Q: The target is a phage tail assembly chaperone from Phyllobacterium: MRLVSEAIMLAHDDRRIELRPSLRAAYILEQKHGYDKLARGVFDCNLGIVYDIAALGSTDEIAVREFLNDMIERDGAQVIENLAPALYEFLILSFGLNHEPKPMKSKSTVTTSGPELSLEERFNQLFAHATGWLHWTPETVWNSTPAEIMLARDAHIELLHNIHSGSDTADKPSAPYDPLEEISPEEVSAGIAKLRAKHGSVARVK

The starting antibody Fv, with heavy (HC) and light (LC) chains each numbered sequentially, is: VH: QVQLKQSGPGLVQPGGSLSITCTVSGFSLTDDFIHWVRQSPGKGLEWLGVIRSGGTTSYNTPFTSRLSINKDNSKSQVFFKMNSLQSNDTAIYYCARGSYREGFFFFYWGQGTLVTVSA VL: DIQMTQSPVILSVSPGERVSFSCRASQSVRKYLHWYQQRTNGSPRLLIKYISQSVSGIPSRFSGSGSGTDFTLSINSVESEDIADYYCQQSLLLPYTFGAGTKLELK

Predicted complex (target, then binder):
């Protein structure tokens, strides 16, 4: 995975329009359509979906709408199908679907252990982690991709783990917030797991 | 389990028509697409067209005047029809699944239908 | 249309050898380049997607590399079951186009 996202370019003839993947675009598009409808619309060349994606990906909605209008007027609506790979890539990056920790495929026990986070709930959590734990401004977070936020959060969590392992006086009543559940599955530091087991009546597992 | 099963081989006289049915299982035609690709000695693998989940089609330019792809979602069947066949249309014709969940490649293919146009 | 050119036409190798297949596009296809294997009487089988991404059920001896217009499929230790034709395909623009193929055969 590349750290700095490449610009997503809608291109036709000599004309180029840049789209920028962002959490803001994904959040708004998820609320309006949902990912499945968006992805199908891109592959089906649904003009309403195409225009909505392009508008939210651009800093200049008027320019992108003019780009699409001129493209269709000049070469017909079917030419929009040539934008599908770029639009799909924009969706993948904005929704954070390009970040896949291996081996995530070996889904073991979490089939029904609790409600899965919806995409909206996941976006809310990323926003909260970035603003609250990483102290990013809201504007920075909205303009970032989920992959960027997750990488920074994971690094921050790794730092906290190293600090606590190195200087541990674990008898302090640290609230058992468990935002780390997803990134430390095998938890070689059995001491933390044992502390949770011994304080099971107090710890609230996430 | 995803499967694409094609109707059997055809022998077509020059100027005749070809009809192939691709019957799918393990997925719904309201969710996914069916592409058609043929393989001939003269031109190798050649993309012919697609019918999308919503029913819209796109055809490769040389075939637009004589190719028609239709489907029946309730029967899970896609119908490929091509008219005015000539000897250079002799090929193996494949249907292949397109999916927005998988991306822009063909993981699932039908078994192919050999079509011979004899002079 | 984007033309896909494969070379060589035939590769003759002994089992255990490393082999590489070349594919060149007439213009950049970015990451939208895929590799297929086709054995005698078989349908095409997807080997590598998006230049270098692995495909479920494909042996790890297959790998892909390249960028833009120049792409390579590699088998690091050829086995007898790898005797087949190999095709590259672009999916950046419709119509999707395939290379003419490279035949892999045993010496």
């Amino acid at each position: 995975m590349r750290l700095v996202s490449e610009a997503i370019m809608l291109a036709h003839d000599d004309r180029r329009i840049e789209l920028r993947p962002s959490l803001r675009a994904a959040y708004i598009l998820e609320q309006k359509h949902g990912y499945d409808k968006l992805a199908r619309g891109v592959f089906d060349c649904n003009l309403g979906i195409v225009y909505d994606i392009a508008a939210l990906g651009s800093t200049d909605e008027i320019a992108v709408r003019e780009f699409l209008n001129d493209m269709i007027e000049r070469d017909g609506a079917q030419v929009i199908e040539n934008l599908a790979p770029a639009l799909y890539e924009f969706l993948i990056l904005s929704f954070g679907l390009n970040h896949e920790p291996k081996p995530m495929k070996s889904k073991s026990t979490v089939t029904t252990s609790g409600p899965e986070l919806s995409l909206e709930e996941r976006f809310n959590q990323l926003f909260a982690h970035a603003t609250g734990w990483l102290h990013w401004t809201p504007e920075t977070v909205w303009n970032s991709t989920p992959a960027e936020i997750m990488l920074a959060r994971d690094a921050h969590i790794e730092l906290l783990h190293n600090i606590h392992s190195g200087s541990d006086t674990a008898d302090k009543p640290s609230a058992p917030y468990d935002p780390l559940e997803e990134i430390s599955p095998e938890e070689v530091s059995a001491g933390i797991a044992k502390l949770r087991a011994k304080h099971g009546s107090v710890a609230r597992v996430k | 389990q995803v499967q694409l099963k094609q109707s059997g081989p055809g022998l077509v006289q020059p100027g005749g028509s070809l009809s192939i049915t691709c019957t799918v299982s393990g997925f719904s035609l309201t969710d996914d697409f069916i592409h058609w690709v043929r393989q001939s000695p003269g031109k190798g693998l050649e993309w012919l067209g697609v019918i999308r989940s919503g029913g819209t089609t796109s055809y490769n330019t040389p075939f637009t005047s004589r190719l028609s792809i239709n489907k029946d979602n309730s029967k899970s069947q896609v119908f490929f029809k091509m008219n005015s066949l000539q000897s250079n249309d002799t090929a193996i014709y494949y249907c292949a699944r397109g999916s927005y969940r998988e991306g822009f490649f063909f993981f699932y293919w039908g078994q192919g239908t050999l079509v011979t146009v004899s002079a | 249309d984007i033309q896909m050119t494969q070379s060589p036409v035939i590769l003759s190798v002994s089992p255990g050898e490393r082999v590489s297949f070349s594919c060149r596009a007439s213009q950049s296809v970015r990451k939208y380049l895929h590799w297929y294997q086709q054995r005698t009487n078989g349908s095409p089988r997807l080997l590598i997607k998006y230049i270098s991404q692995s495909v479920s059920g494909i042996p790890s001896r297959f790998s892909g590399s390249g960028s833009g217009t120049d792409f390579t499929l590699s088998i690091n230790s050829v086995e007898s079951e790898d005797i087949a034709d190999y095709y590259c395909q672009q999916s950046l623009l419709l119509p999707y186009t395939f290379g003419a193929g490279t035949k892999l055969e045993l010496k």

A: Every structure and every effect on binding here comes from computational prediction rather than measurement.

Q: HC Phe33, in CDR-H1, rests against target Phe43. What does F33L do?

A: It is predicted to stabilize the complex, and this mutant becomes the template. Leucine keeps the Phe43 contact, while LC Leu94 loses a backbone hydrogen bond to target Asn82. An aromatic ring seems unnecessary here, though the contacts do not explain the gain.

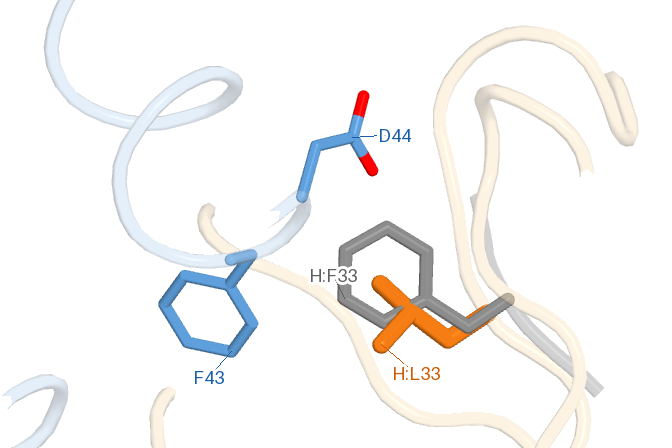
HC F33L beside target Phe43 and Asp44, with the old side chain gray, the new one orange and target residues blue. Here and below, any dashes link polar atoms that lie close in one sampled model; the text goes by what most predictions agree on, which may be fewer bonds.

Q: HC Ser53, in CDR-H2, hydrogen-bonds to target Asp44, including through the backbone. How does S53N fare?

A: It is predicted to destabilize the complex greatly, so the template stays. No reliable binding arrangement emerges. Asparagine can also donate hydrogen bonds, but its longer side chain probably cannot match serine's close fit.

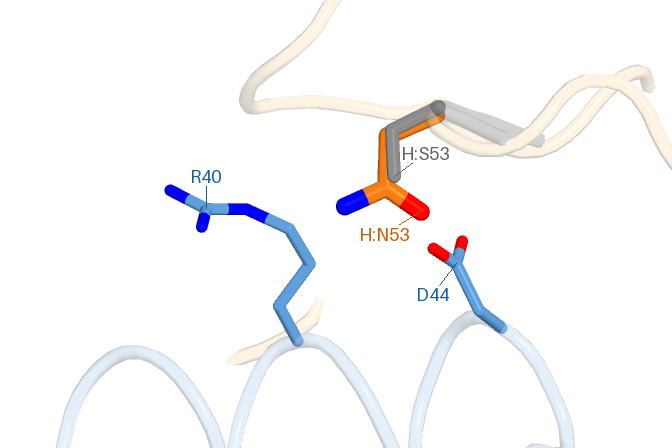
HC S53N laid onto the template's pose, near target Arg40 and Asp44.

Q: HC Gly54 grazes target Asp44, and LC Leu92, in CDR-L3, grazes target Pro85. What about HC G54L with LC L92F?

A: Strong destabilization is predicted, and neither change is kept. The antibody has no dependable placement. Added hydrophobic bulk could crowd either site, but the two effects cannot be separated.

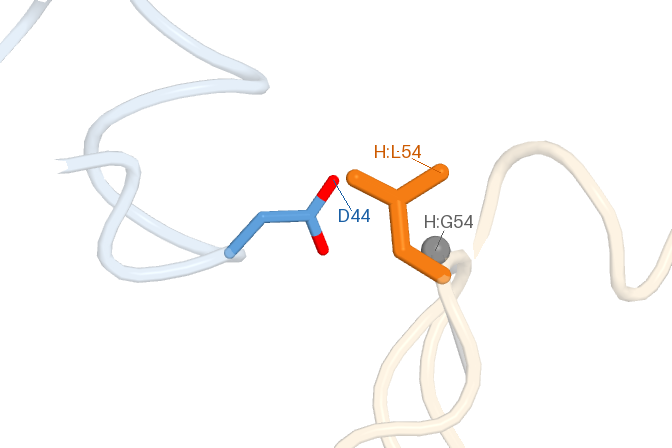
HC G54L next to target Asp44.

Q: HC Arg52 forms a salt bridge with target Glu81, hydrogen-bonds to the Phe43 backbone and lies against Asp44. HC Phe104, in CDR-H3, contacts target Phe43, Ala84, Pro85 and Tyr88. What follows from R52Y with F104K?

A: The pair is predicted to destabilize the complex severely and is dropped. The docking becomes uncertain. One change removes a positive charge from an acidic patch and the other brings one to a hydrophobic patch, so either could be responsible.

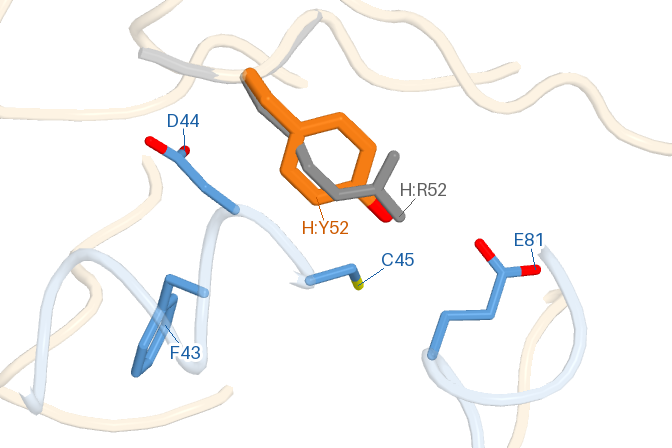
HC R52Y overlaid on the template's pose, with target Phe43, Asp44, Cys45 and Glu81.

Q: Take HC G103L with LC Y32S and L92V. HC Gly103 brushes target Phe43 and Tyr88, and LC Leu92 brushes Pro85. LC Tyr32, in CDR-L1, lies against target Pro85 and hydrogen-bonds to its backbone and to Glu89.

A: A large loss of stability is predicted, leaving the template as it is. No trustworthy pose remains. Serine probably lacks the reach to replace tyrosine's bonds, although the other changes may contribute.

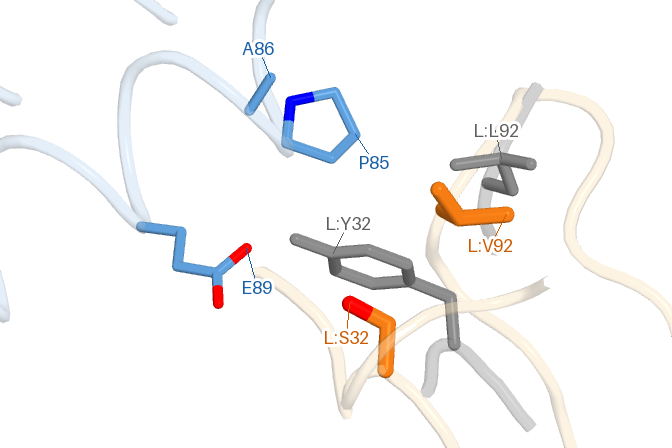
LC Y32S and L92V near target Pro85, Ala86 and Glu89.

Q: What about HC F104V alone, replacing the ring that meets target Phe43, Ala84, Pro85 and Tyr88?

A: It is predicted to destabilize the complex sharply and is not kept. With the binding mode unresolved, the likely explanation is that valine, though hydrophobic, is too short to span this patch.

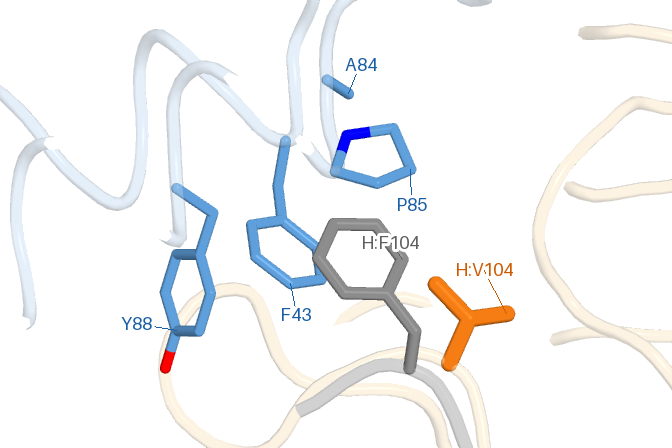
HC F104V placed on the template's pose, among target Phe43, Ala84, Pro85 and Tyr88.

Q: HC Leu33 touches target Phe43, HC Gly54 skims Asp44, and HC Gly98, in CDR-H3, has no consistent target contact. What do L33Q, G54D and G98Q do together?

A: They are predicted to stabilize the complex, and all three enter the template. The pose moves. HC Gln33 keeps the Phe43 contact and hydrogen-bonds to that residue's backbone and to Asp44. HC Gln98 also reaches Phe43, while HC Asp54 lies against Asp44 despite their like charges.

Elsewhere, HC Ser53 gains contact with target Arg40, LC Tyr32 with Glu89 and LC Leu92 with Pro85, and HC Arg101 no longer sits near the similarly charged Arg40. Fuller packing may explain the gain, but no single change can claim it.

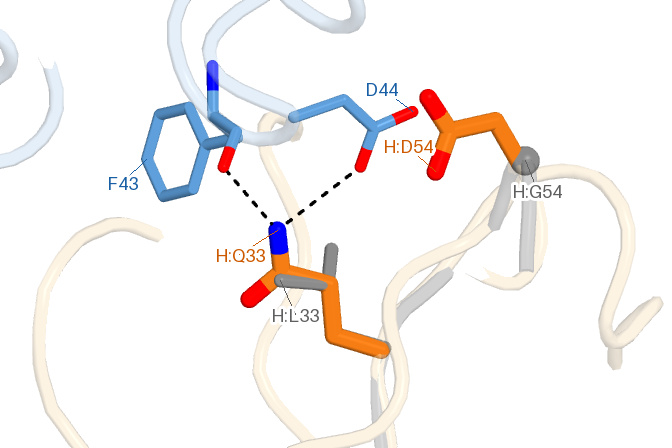
HC L33Q and G54D at target Phe43 and Asp44, with the previous binder laid onto the new pose.

Q: HC Glu102 makes no lasting target contact, while LC Tyr32 touches and hydrogen-bonds to both target Pro85 and Glu89. How about HC E102R with LC Y32F?

A: This mutant is predicted to destabilize the complex, so the template holds. In a shifted pose, HC Arg102 only grazes target Tyr88 and Pro101, and HC Ser53 loses Arg40. LC Phe32 still meets Pro85 but loses both hydrogen bonds and the Glu89 contact. The missing hydroxyl is a plausible cause, though the charge reversal could also matter.

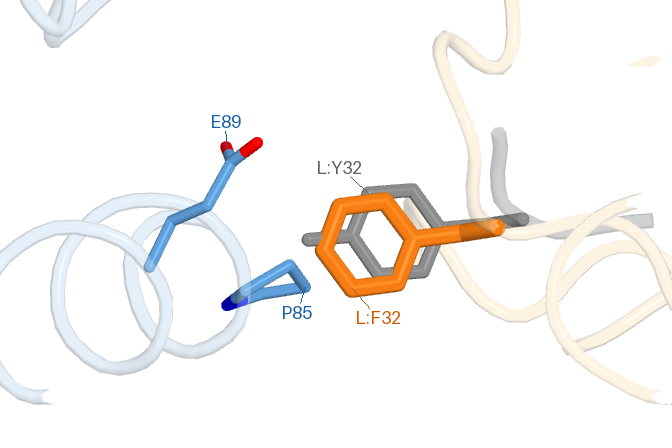
LC Y32F beside target Pro85 and Glu89.

Q: HC Tyr100 lies along target Asp36, Ala39, Arg40 and Phe43, and its backbone hydrogen-bonds to Tyr88. HC Gly103 just reaches Phe43. What happens with Y100L and G103P?

A: Predicted stability falls steeply, and both are discarded. HC Leu100 retains Ala39, Arg40 and Phe43 but loses Asp36 and the Tyr88 bond. HC Pro103 meets Phe43 and Tyr88. As the pose shifts, LC Leu94 regains its bond to target Asn82, but HC Ser53, Asp54 and Phe104 lose packing against Arg40, Asp44 and Phe43, respectively. Proline may distort the loop, or leucine may cover too little surface.

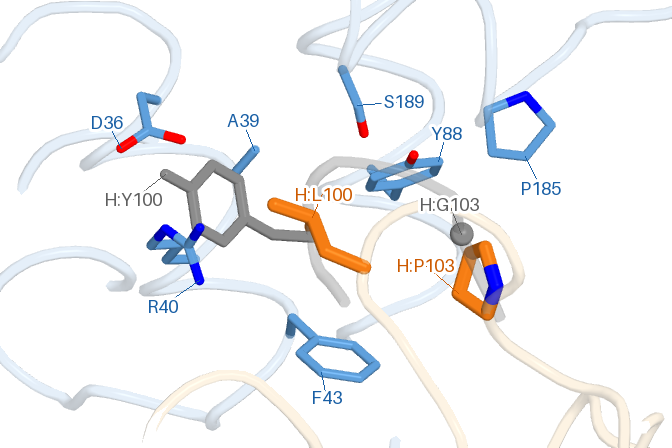
HC Y100L and G103P with target residues including Asp36, Ala39, Arg40, Phe43 and Tyr88.

Q: And G103Y by itself, where HC Gly103 lightly touches target Phe43?

A: It is predicted to destabilize the complex heavily and is rejected. Tyrosine contacts target Phe43 and Ala84, but the antibody moves, and HC Ser53 loses its Arg40 contact and backbone bond to Asp44. HC Asp54 also leaves the like charge of Asp44. Glycine's small size or flexibility probably lets the neighboring residues sit properly.

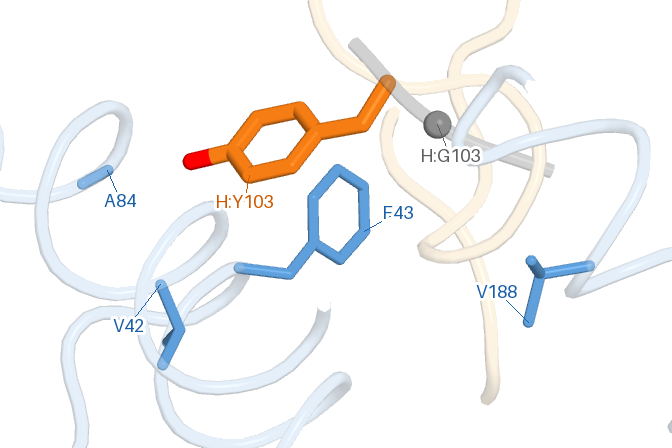
HC G103Y near target Val42, Phe43, Ala84 and Val188.

Q: HC Gln33 contacts target Phe43 and hydrogen-bonds to its backbone and to Asp44. HC Thr56, in CDR-H2, grazes Asp44. What do Q33L and T56S give?

A: A more stable complex is predicted, and both changes join the template. HC Leu33 keeps the Phe43 contact without the hydrogen bonds, and HC Ser56 still only grazes Asp44. The pose adjusts, and HC Arg52 regains its bond to the Phe43 backbone, which may compensate. Glutamine's bonds appear dispensable, but either change could supply the benefit.

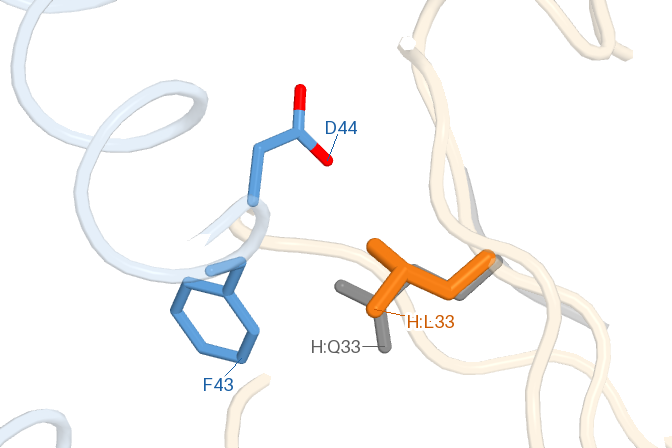
HC Q33L beside target Phe43 and Asp44.

Q: HC Asp54 now touches target Asp44 and makes a backbone hydrogen bond to it, and HC Gln98 touches Phe43. LC Arg30 forms a salt bridge with target Glu89 and sits near Arg2. What about HC D54G and Q98R with LC R30Y?

A: Together they are predicted to destabilize the complex drastically, and none is retained. No convincing pose is found. Losing the salt bridge or placing a charge beside Phe43 could each hurt. Glycine at HC 54 was tolerated in earlier templates, so it seems a less likely sole cause.

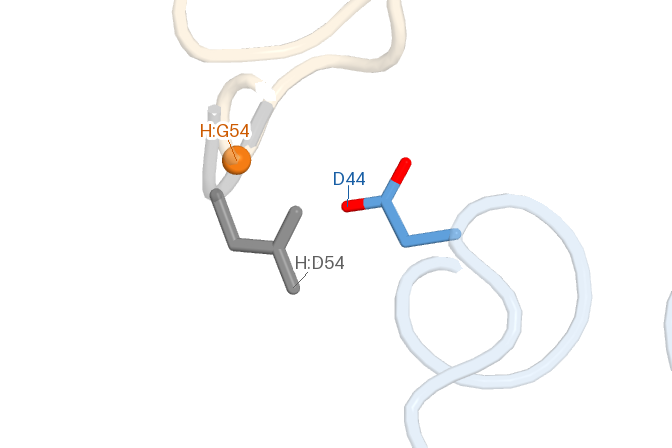
HC D54G next to target Asp44.

Q: Consider HC L33A and Y100H with LC L93V. HC Leu33 contacts target Phe43, and LC Leu93 contacts Asn82. HC Tyr100 spans target Asp36, Ala39, Arg40 and Phe43, with hydrogen bonds to Asp36 and Tyr88.

A: The prediction is a less stable complex, so the template stands. HC His100 preserves tyrosine's contacts, and in the altered pose HC Arg101 gains a salt bridge to target Asp36. However, HC Ala33 has no steady contact and LC Val93 scarcely reaches Asn82. Lost packing from the shorter side chains is a reasonable explanation.

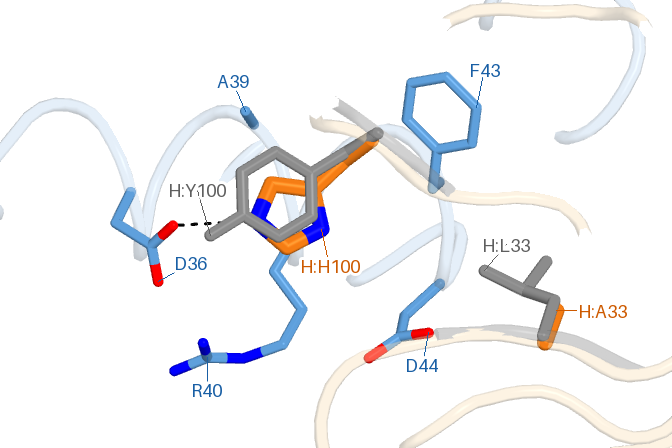
HC Y100H and L33A with target Asp36, Ala39, Arg40, Phe43 and Asp44.

Q: What does HC R52Y do alone, given that Arg52 engages target Glu81, Asp44 and the Phe43 backbone?

A: It is predicted to destabilize the complex greatly and is set aside. The antibody cannot be placed with confidence. Neutral tyrosine cannot form the Glu81 salt bridge, which probably anchors this loop.

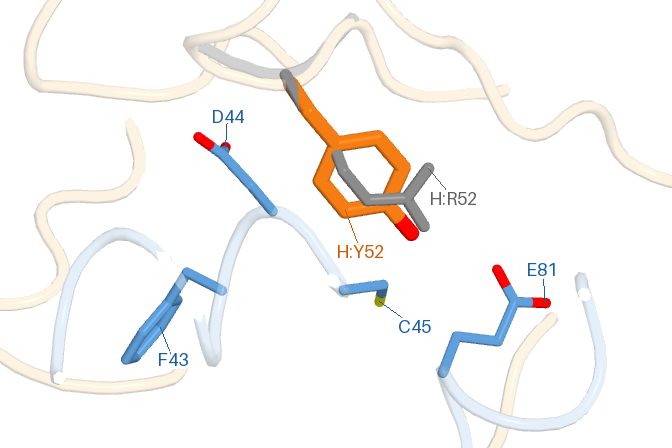
HC R52Y superimposed on the template's pose, near target Phe43, Asp44, Cys45 and Glu81.

Q: HC Arg101 rests against target Val205, and HC Gly103 skims Phe43. How do R101I and G103I fare?

A: Severe destabilization is predicted, and the template is unchanged. The pose is again uncertain. This fits the other replacements of HC Gly103, although R101I may contribute too.

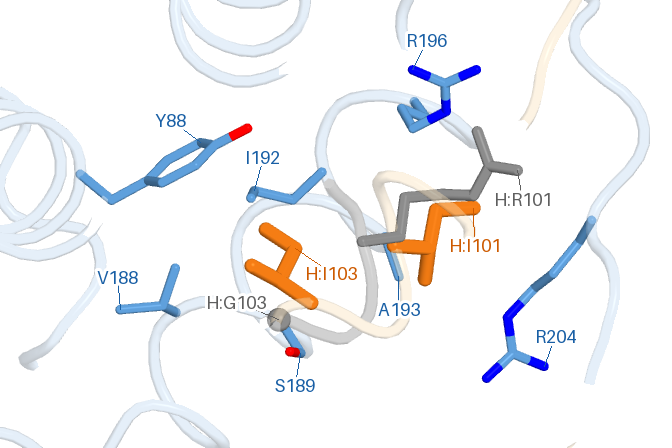
HC R101I and G103I with target residues including Tyr88, Val188, Ile192 and Arg204.

Q: What about HC F104L, at the contact with target Phe43, Ala84, Pro85 and Tyr88?

A: Leucine is predicted to destabilize the complex strongly and is not adopted. No well-defined docking results. Taken with valine, this suggests that the patch needs a broad, flat ring as well as hydrophobicity.

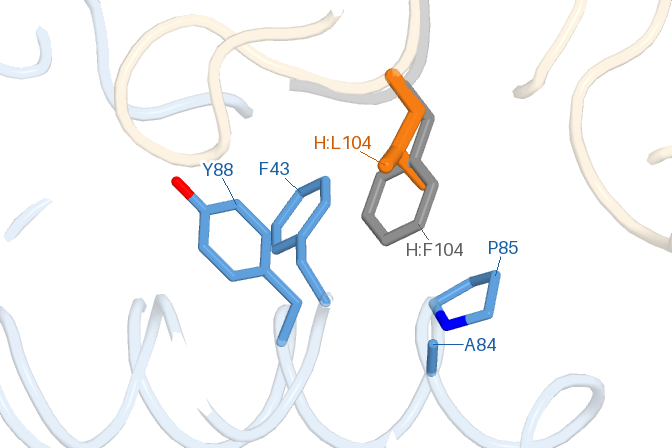
HC F104L laid onto the template's pose, among target Phe43, Ala84, Pro85 and Tyr88.

Q: And HC R52E, at the arginine that meets target Phe43, Asp44 and Glu81?

A: A large drop in stability is predicted, so arginine stays. There is no credible pose to inspect, but glutamate would be expected to repel Asp44 and Glu81. Like the tyrosine result, this points to a need for positive charge.

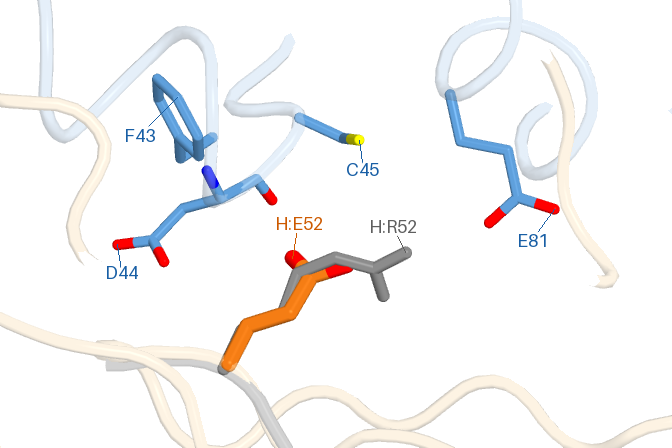
HC R52E overlaid on the template's pose, with target Phe43, Asp44, Cys45 and Glu81.

Q: Which design is best overall?

A: The template carrying HC F33L, G54D, T56S and G98Q is predicted to form a far more stable complex than the starting antibody, with a confidently modelled interface. Its sequence is: VH: QVQLKQSGPGLVQPGGSLSITCTVSGFSLTDDLIHWVRQSPGKGLEWLGVIRSDGSTSYNTPFTSRLSINKDNSKSQVFFKMNSLQSNDTAIYYCARQSYREGFFFFYWGQGTLVTVSA VL: DIQMTQSPVILSVSPGERVSFSCRASQSVRKYLHWYQQRTNGSPRLLIKYISQSVSGIPSRFSGSGSGTDFTLSINSVESEDIADYYCQQSLLLPYTFGAGTKLELK

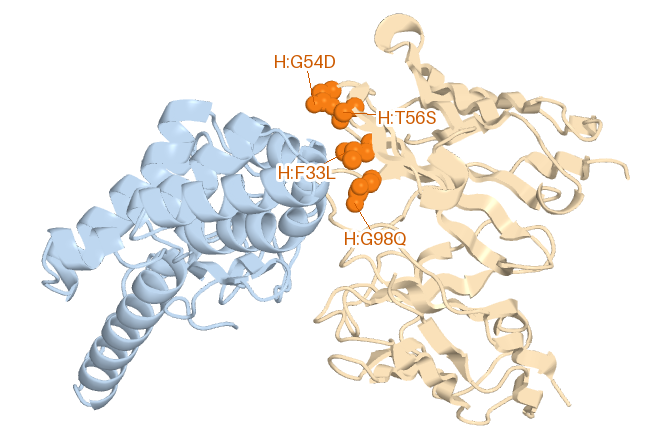
The whole final complex, with the target pale blue, the antibody pale orange and side chains that differ from the start as orange spheres.

Q: What does this target want from a binder?

A: The predictions favor close packing around target Phe43, with polar anchors alongside. That means an aromatic ring at HC 104 against Phe43, Ala84, Pro85 and Tyr88, leucine at HC 33, and glycine at HC 103. They favor arginine at HC 52 for target Glu81 and a small serine at HC 53 for Asp44.

With less certainty, because they were changed only in combinations, they favor HC Gln98 against target Phe43, HC Asp54 against Asp44, a polar ring at HC 100 along Asp36 to Phe43, LC Tyr32 and Arg30 at Glu89, and LC Leu93 at Asn82.

They argue against removing the positive charge at HC 52, enlarging HC 53 or 103, and trading the HC 104 ring for an aliphatic side chain. A new contact does not appear to help when it displaces these anchors.